The starting design is a nanobody that lies across a helical surface of its target, the COX assembly mitochondrial protein from Agaricomycetes. All the structures and binding effects described here come from computation, not from measurement.

Target sequence: MEDADLAQITAQPHMDTLSRREEDTLLKTTKAQALKDCDDLVKLFAECATGRTMSVAWACRKQHKDLQTCMYQYTSPENMEKVRAEYVRLRRQPIEP

Starting nanobody: QVQLVETGGGLVQPGGSLRLSCTASGFTFYVSYMHWVRQAPGKGLEWLSSIRPLGGTTSYADSVKGRFTISRDNAKNTLYLQMNSLQPDDTAVYFCARIFRLTPDFGFYYWGQGTQVTVSS

Predicted starting complex, target first:
């Protein structure tokens, strides 16, 4: 799929309604991929938090911010709209004979 | 808006080396999973290498393992590909890419205009 074709599709989103199950599945799948891609940041936050009971929020605030920033790339409203649009596009494609 | 600009391509003799650069803007580069891909004349896209956020974990296709090295400078928003021991089969347009893949068949790709690498005696 070429960039120009994908950009045209995503610039003209379909006005379909997704079921609650579909929305939940898309979000869950997106979060799962985000955790895989942000894995090194999860580990860095966990390492910082290990052995801290009262100071994690302050002491690990950079690691937490970096992890949140990484995850937000996937879970942002803008990205989730692209995910929705692509899902609707694929759901509408005819089955090839 | 996401922008990726590849530079550093050119003509090189077999056995030579090149270093490609990719300057990124419009997104938070240092937490982004970044990739290099190439397209040889008349062929499809070939994935070459990936580097995880911050730069701790890298991976390579078997075809380039040991010859190519991916790296990043997060302060300069720049991704690099050091290519050594280049052969004629490495002739292609090289792209840096930001890939959001949810399944093998479902995802989004952002890439630049590419930079031409030609390996010829």
């Amino acid at each position: 799929m070429e960039d120009a074709d994908l950009a045209q599709i995503t610039a003209q989103p379909h006005m379909d309604t997704l079921s609650r199950r579909e929305e939940d599945t898309l979000l869950k799948t997106t979060k799962a991929q985000a955790l895989k891609d942000c894995d090194d940041l999860v580990k860095l936050f966990a390492e910082c938090a290990t052995g801290r009971t009262m100071s994690v929020a302050w002491a690990c605030r950079k690691q937490h911010k970096d992890l949140q920033t990484c995850m937000y790339q996937y879970t942002s409203p803008e990205n989730m709209e692209k995910v929705r649009a692509e899902y609707v596009r694929l759901r509408r494609q005819p089955i090839e004979p | 808006q996401v922008q990726l600009v590849e530079t550093g391509g050119g003509l090189v003799q077999p056995g030579g080396s090149l270093r490609l650069s990719c300057t990124a803007s419009g997104f938070t580069f240092y937490v982004s999973y970044m990739h290099w891909v190439r397209q040889a004349p008349g062929k499809g896209l070939e994935w070459l290498s990936s580097i995880r956020p911050l730069g701790g974990t890298t991976s390579y296709a078997d075809s380039v393992k040991g010859r190519f090295t991916i790296s990043r400078d997060n302060a300069k928003n720049t991704l690099y590909l050091q290519m050594n021991s280049l052969q004629p089969d490495d002739t292609a347009v090289y792209f840096c890419a930001r890939i959001f893949r949810l399944t093998p068949d479902f995802g989004f790709y952002y890439w630049g205009q590419g930079t031409q690498v030609t390996v010829s005696s």

Residues are numbered sequentially along each chain, not by an antibody scheme. The nanobody's CDR1 loop meets target D37, L41 and the stretch from D66 to Q73. CDR2 sits by target K36, D40 and L41, while CDR3 reaches from target Q73 and Y74 to the helix carrying K82, V83, E86 and L90. Each variant adds a mutation to the incumbent, the best nanobody so far, and is compared with it.

## Variant 1: F106V

Q: In CDR3, F106 rests against target E86 and L90. What happens when valine replaces the ring?

A: Predicted affinity is about the same. V106 keeps the E86 contact but loses L90, and the binder's T57 gains a backbone hydrogen bond to target D40. The ring appears dispensable in this pose. The starting design remains the incumbent.

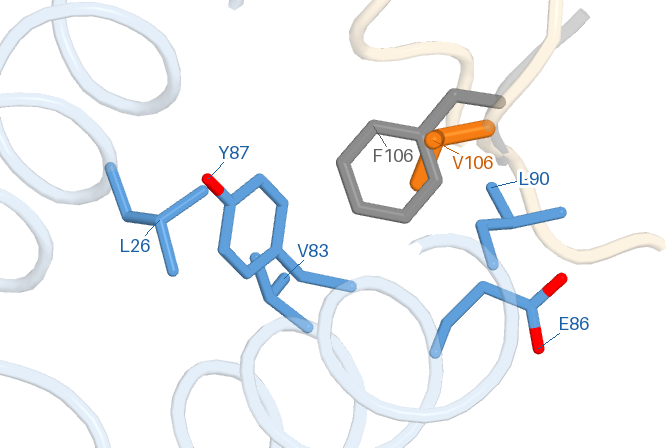
F106V near target V83, E86 and L90, with the old side chain gray, the new one orange and target residues blue. Throughout, dashed lines are the polar contacts of just the one model drawn; the text goes by what most predictions agree on, which may be fewer bonds.

## Variant 2: T57H

Q: T57 in CDR2 hydrogen-bonds to target D40. How does histidine compare?

A: Computed binding holds level, so the incumbent stays. H57 keeps the hydrogen bond and also leans on D40, an extra contact that seems to be worth little.

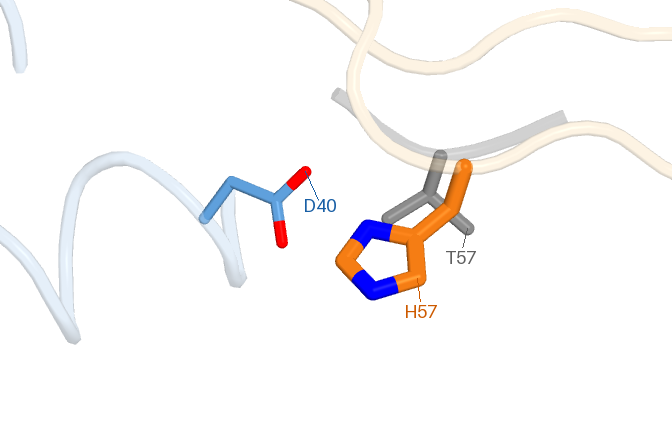
T57H beside target D40.

## Variant 3: S32Y

Q: The small S32 of CDR1 hydrogen-bonds to target Q73. What if tyrosine supplies the hydroxyl instead?

A: Computed binding goes down, and serine is retained. The variant has no reliable modelled pose, so its contacts are unknown. Plausibly, the ring crowds the site and holds the hydroxyl too far out to reproduce the bond.

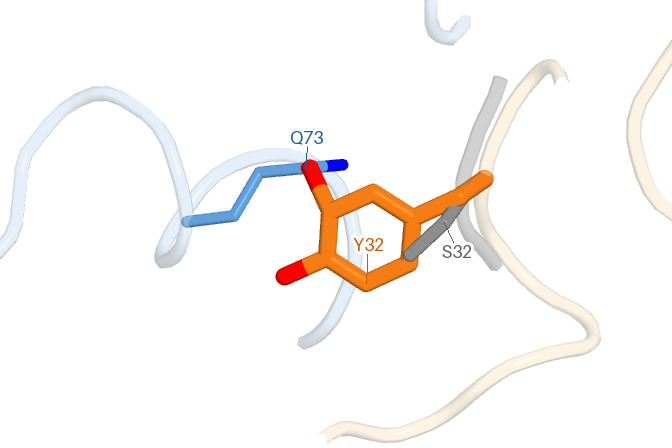
S32Y beside target Q73.

## Variant 4: Y30W

Q: Y30 in CDR1 lies against target D66 and hydrogen-bonds to it. What does tryptophan do here?

A: It is predicted to weaken binding and is set aside. The complex cannot be placed with confidence, but tryptophan's larger ring and differently positioned hydrogen-bond donor may suit D66 less well than tyrosine does.

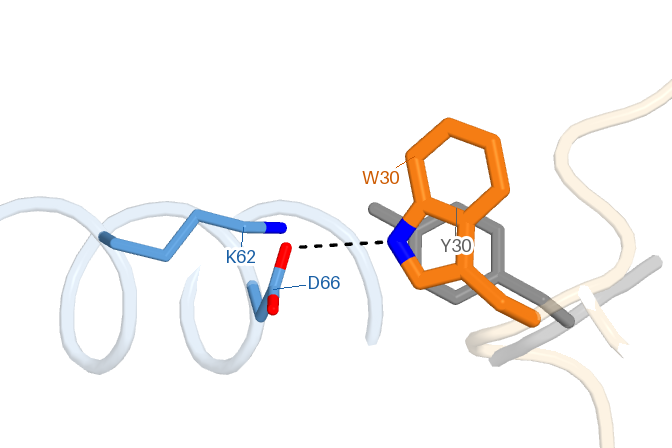
Y30W with target K62 and D66.

## Variant 5: R52S

Q: R52 in CDR2 hydrogen-bonds to the backbone of target K36. What follows from shortening it to serine?

A: Predicted affinity is higher, and R52S joins the incumbent. S52 hydrogen-bonds to target D40, while the binder's L54 gains both packing and a backbone hydrogen bond there. Binder V31 also picks up target D66, though P53 loses target L41 and T57 loses its bond to D40. The shorter side chain probably lets the loop settle more favorably around that aspartate.

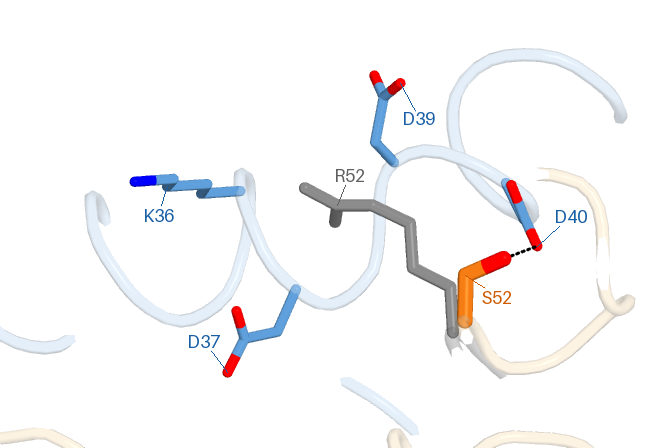
R52S with target K36, D37, D39 and D40.

## Variant 6: F100S

Q: The ring of F100 in CDR3 sits on target Q73 and Y74. How does the design fare with serine in its place?

A: Computed binding goes up, making this the incumbent. The pose shifts, and S100 forms a backbone hydrogen bond with target Q33 as the binder's I99 takes over the packing on Q73 and Y74. Binder F108 and Y110 lose their contacts with target K82, and binder R101 comes near the like-charged target R89. Removing the ring seems to permit a CDR3 arrangement that outweighs these costs.

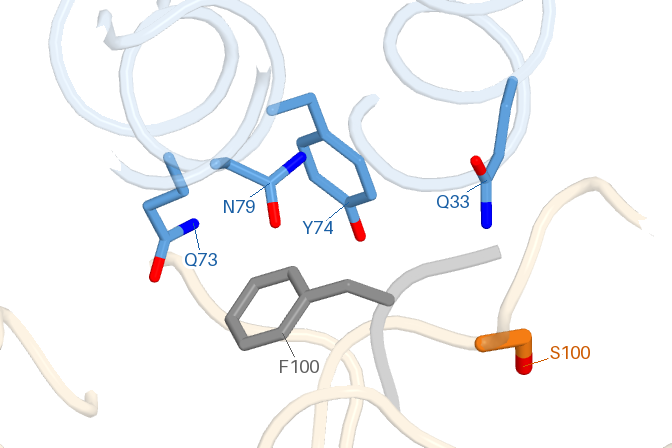
F100S with target Q33, Q73, Y74 and N79.

## Variant 7: T103S

Q: T103 in CDR3 now nestles against target E86 and L90. Serine keeps its hydroxyl and drops its methyl group, so does the swap matter?

A: Predicted affinity is lower, and threonine stays. S103 makes no lasting contact with the target. The binder's S100 also loses its bond to target Q33, and L102 comes away from target T30 and Q33. The methyl group likely helps seat this whole stretch of loop.

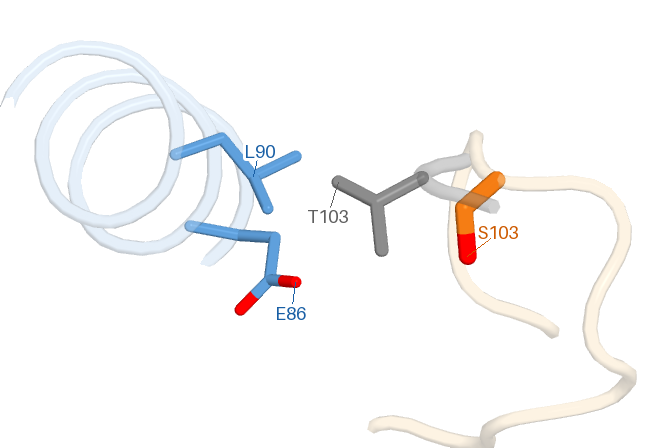
T103S with target E86 and L90.

## Variant 8: V31Y

Q: V31 in CDR1 sits among target L41, D66, T69 and C70. What is the effect of tyrosine there?

A: Computed binding goes down sharply, and the mutation is dropped. No trustworthy pose emerges. The likely problem is that a space suited to valine cannot hold an aromatic ring.

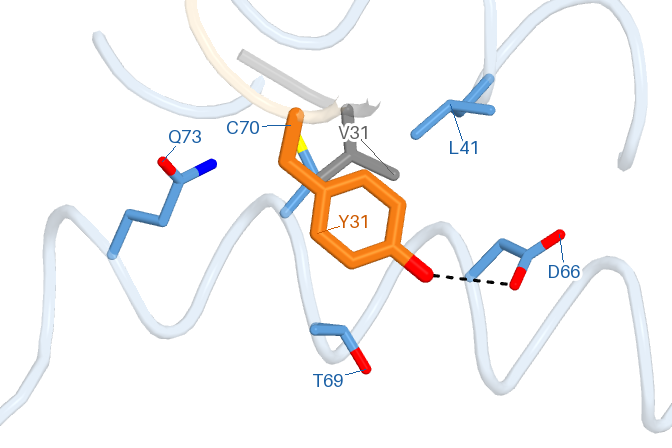
V31Y among target L41, D66, T69, C70 and Q73.

## Variant 9: L54I

Q: L54 in CDR2 touches target D40 and L44 and makes a backbone hydrogen bond to D40. What changes with its isomer, isoleucine?

A: Predicted affinity is essentially unchanged, and the incumbent keeps leucine. I54 makes the same contacts, which suggests that this site accepts either branching pattern.

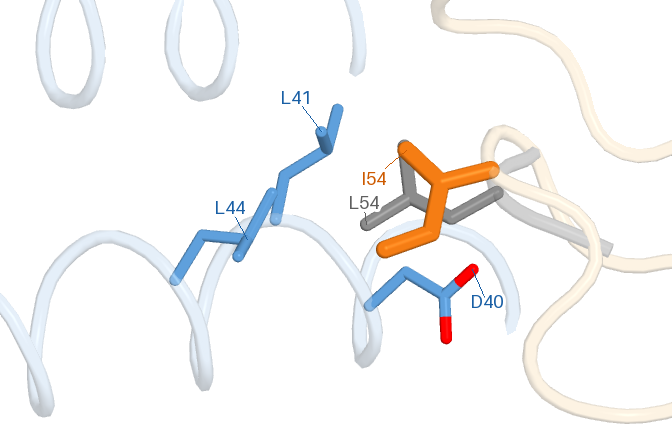
L54I with target D40, L41 and L44.

## Variant 10: D105Y

Q: D105 in CDR3 forms a salt bridge with target R89 but also lies near the like-charged target E86. Which way does an uncharged tyrosine tip the balance?

A: The mutation is predicted to weaken binding, so aspartate remains. Y105 only grazes target E86 and L90, and the pose shifts. Binder F108 gains contact with target V83 and Y110 bonds to target K82, but I99 leaves target Q73 and Y74, and S100 loses its bond to target Q33. The salt bridge may do more to position the loop than the repulsion does to disturb it.

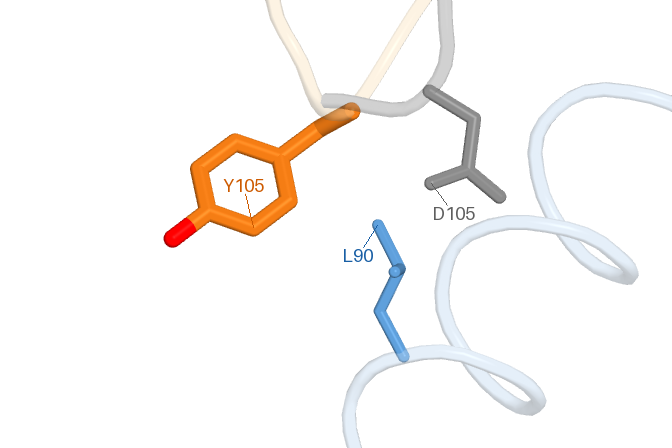
D105Y near target L90, with the old binder laid onto the new pose.

## Variant 11: V31I

Q: Back in CDR1, V31 contacts target L41, D66, T69 and C70. What about isoleucine, just one carbon larger?

A: Predicted affinity is far lower, and valine stays. I31 keeps those neighbors and adds packing and a backbone hydrogen bond with target Q73, while the binder's T28 loses target T69. These contacts do not explain so large a drop. Together with V31Y, the result suggests a tight size limit.

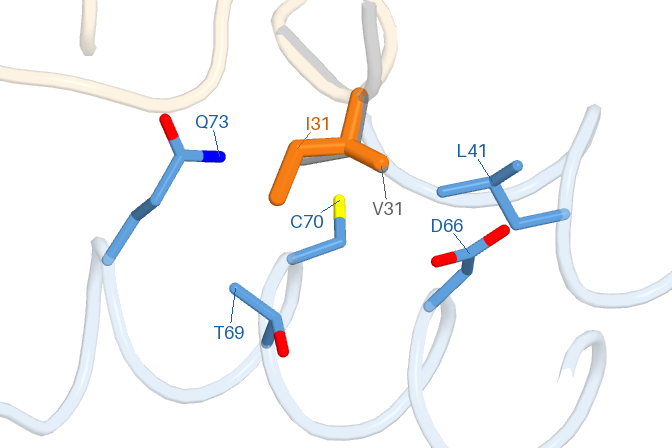
V31I among target L41, D66, T69, C70 and Q73.

## Variant 12: G55K

Q: G55 in CDR2 just brushes target D40. What happens with a positively charged lysine at this position?

A: Computed binding goes down steeply, leaving the incumbent in place. The pose is too uncertain to interpret. Glycine can adopt backbone angles that are costly for other residues, and the CDR2 turn may depend on that freedom.

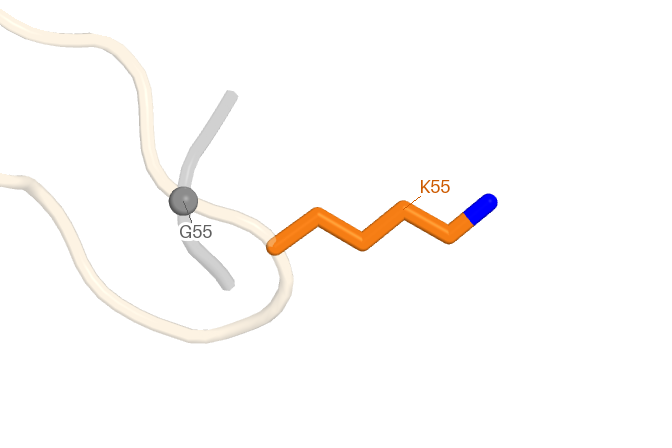
G55K laid onto the earlier design's pose, with no target residue close enough to be drawn.

## Variant 13: R101K

Q: R101 in CDR3 makes a salt bridge with target E86, close to the positive target R89. How does lysine compare?

A: Computed binding is about level, and arginine is kept. K101 preserves the salt bridge and lies against E86, with no close approach to R89. Positive charge seems to matter more than which side chain carries it.

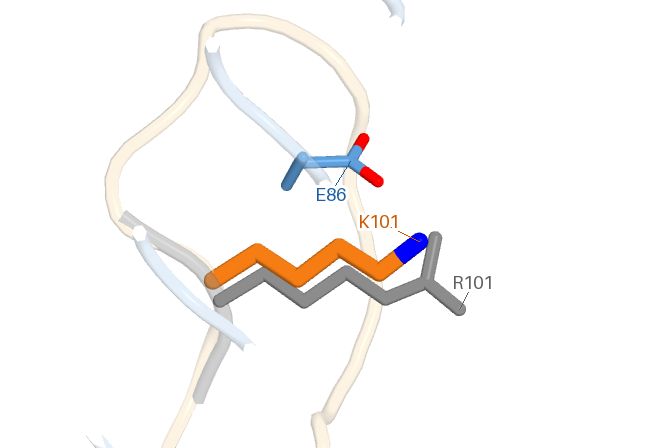
R101K beside target E86.

## Variant 14: L54P

Q: L54 in CDR2 packs against target D40 and L44, with a backbone hydrogen bond to D40. What does proline do there?

A: It is predicted to weaken binding greatly and is not carried forward. No dependable pose is found. Unlike leucine and isoleucine, proline lacks a backbone NH and constrains the chain, so it may break the bond to D40 and distort the loop.

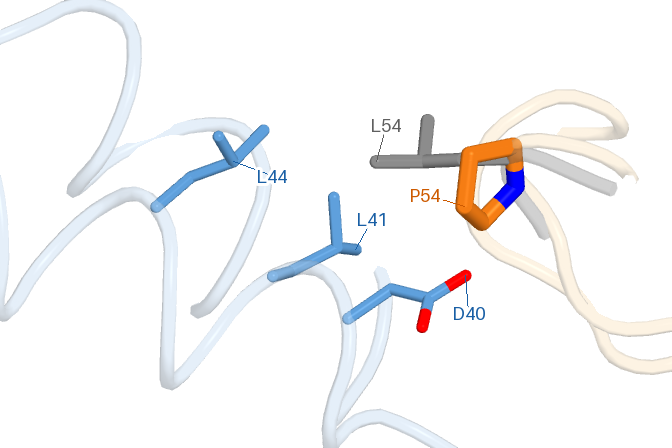
L54P laid onto the earlier design's pose, with target D40, L41 and L44.

## Variant 15: Y33R

Q: Y33 in CDR1 rests on target D37. What comes of exchanging it for arginine?

A: This is predicted to strengthen binding, and the variant becomes the incumbent. R33 still rests on D37, hydrogen-bonds to its backbone and forms salt bridges with target D37 and D39. Elsewhere in the binder, P53 trades target D40 for L41, G56 gains a backbone hydrogen bond to D40, and R101 settles against target E86. A long, positive side chain probably complements this acidic patch better than a neutral ring.

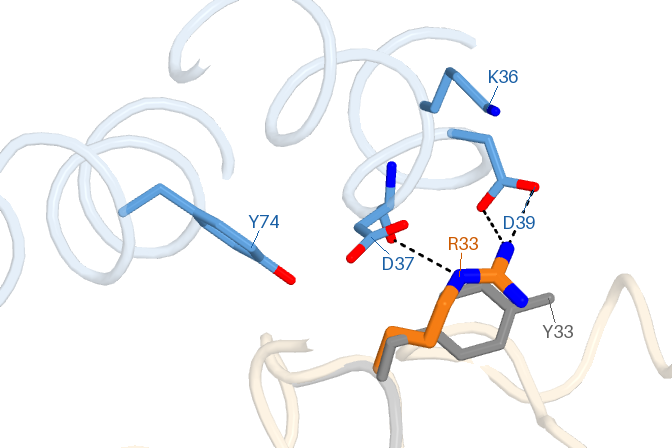
Y33R with target K36, D37, D39 and Y74.

## Variant 16: P53K

Q: P53 in CDR2 now touches target L41. How does the design respond to lysine here?

A: Predicted affinity is much lower, so proline stays. The variant cannot be positioned reliably. Lysine may both loosen the loop and push a long, charged side chain against a hydrophobic spot.

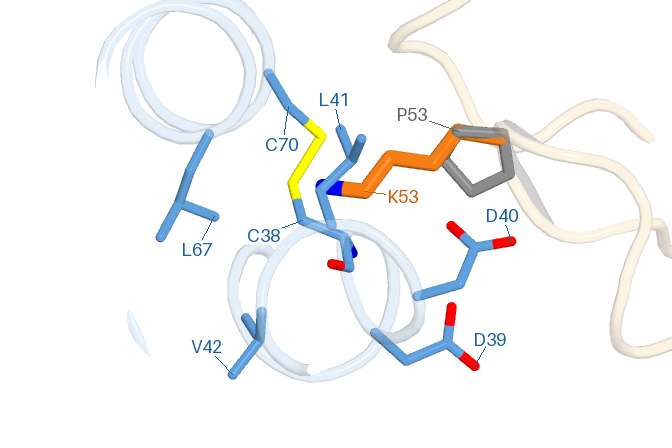
P53K laid onto the earlier design's pose, with target residues including D40, L41, L67 and C70.

## The final design

The best design overall carries Y33R/R52S/F100S. Its predicted affinity is far higher than that of the starting design, and its interface is modelled with moderate confidence.

Final nanobody: QVQLVETGGGLVQPGGSLRLSCTASGFTFYVSRMHWVRQAPGKGLEWLSSISPLGGTTSYADSVKGRFTISRDNAKNTLYLQMNSLQPDDTAVYFCARISRLTPDFGFYYWGQGTQVTVSS

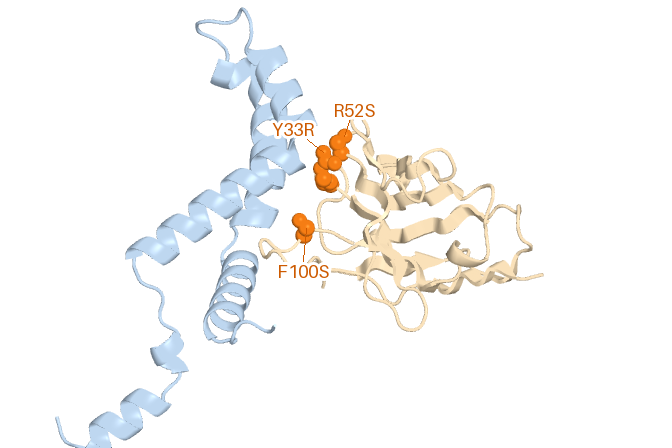
The whole final complex, with the target pale blue, the binder pale orange and the side chains that differ from the start as orange spheres.

## What this target wants

At the target's acidic patch, the predictions favor arginine at binder position 33 to pair with D37 and D39, and a small hydrogen-bonding serine at 52 to meet D40. The adjoining CDR2 turn does best with proline at 53, leucine or isoleucine at 54 and glycine at 55. Lysine at 53 or 55 and proline at 54 all carry large predicted penalties, so positive charge near this patch needs precise placement.

Along target D66 to Q73, the predictions favor tyrosine at binder position 30 and serine at 32 for hydrogen bonding, with a compact valine at 31. Larger side chains at these positions lower computed binding, most severely at 31.

In CDR3, serine is preferred to phenylalanine at 100, with I99 covering target Q73 and Y74 and L102 lying against target T29, T30, Q33 and V83. Facing target E86, R89 and L90, the predictions favor arginine or lysine at 101, threonine at 103 and aspartate at 105. Binder positions 57 and 106 tolerate the mutations tried in the starting design, whereas the predictions argue against trimming T103 to serine or trading D105 for tyrosine.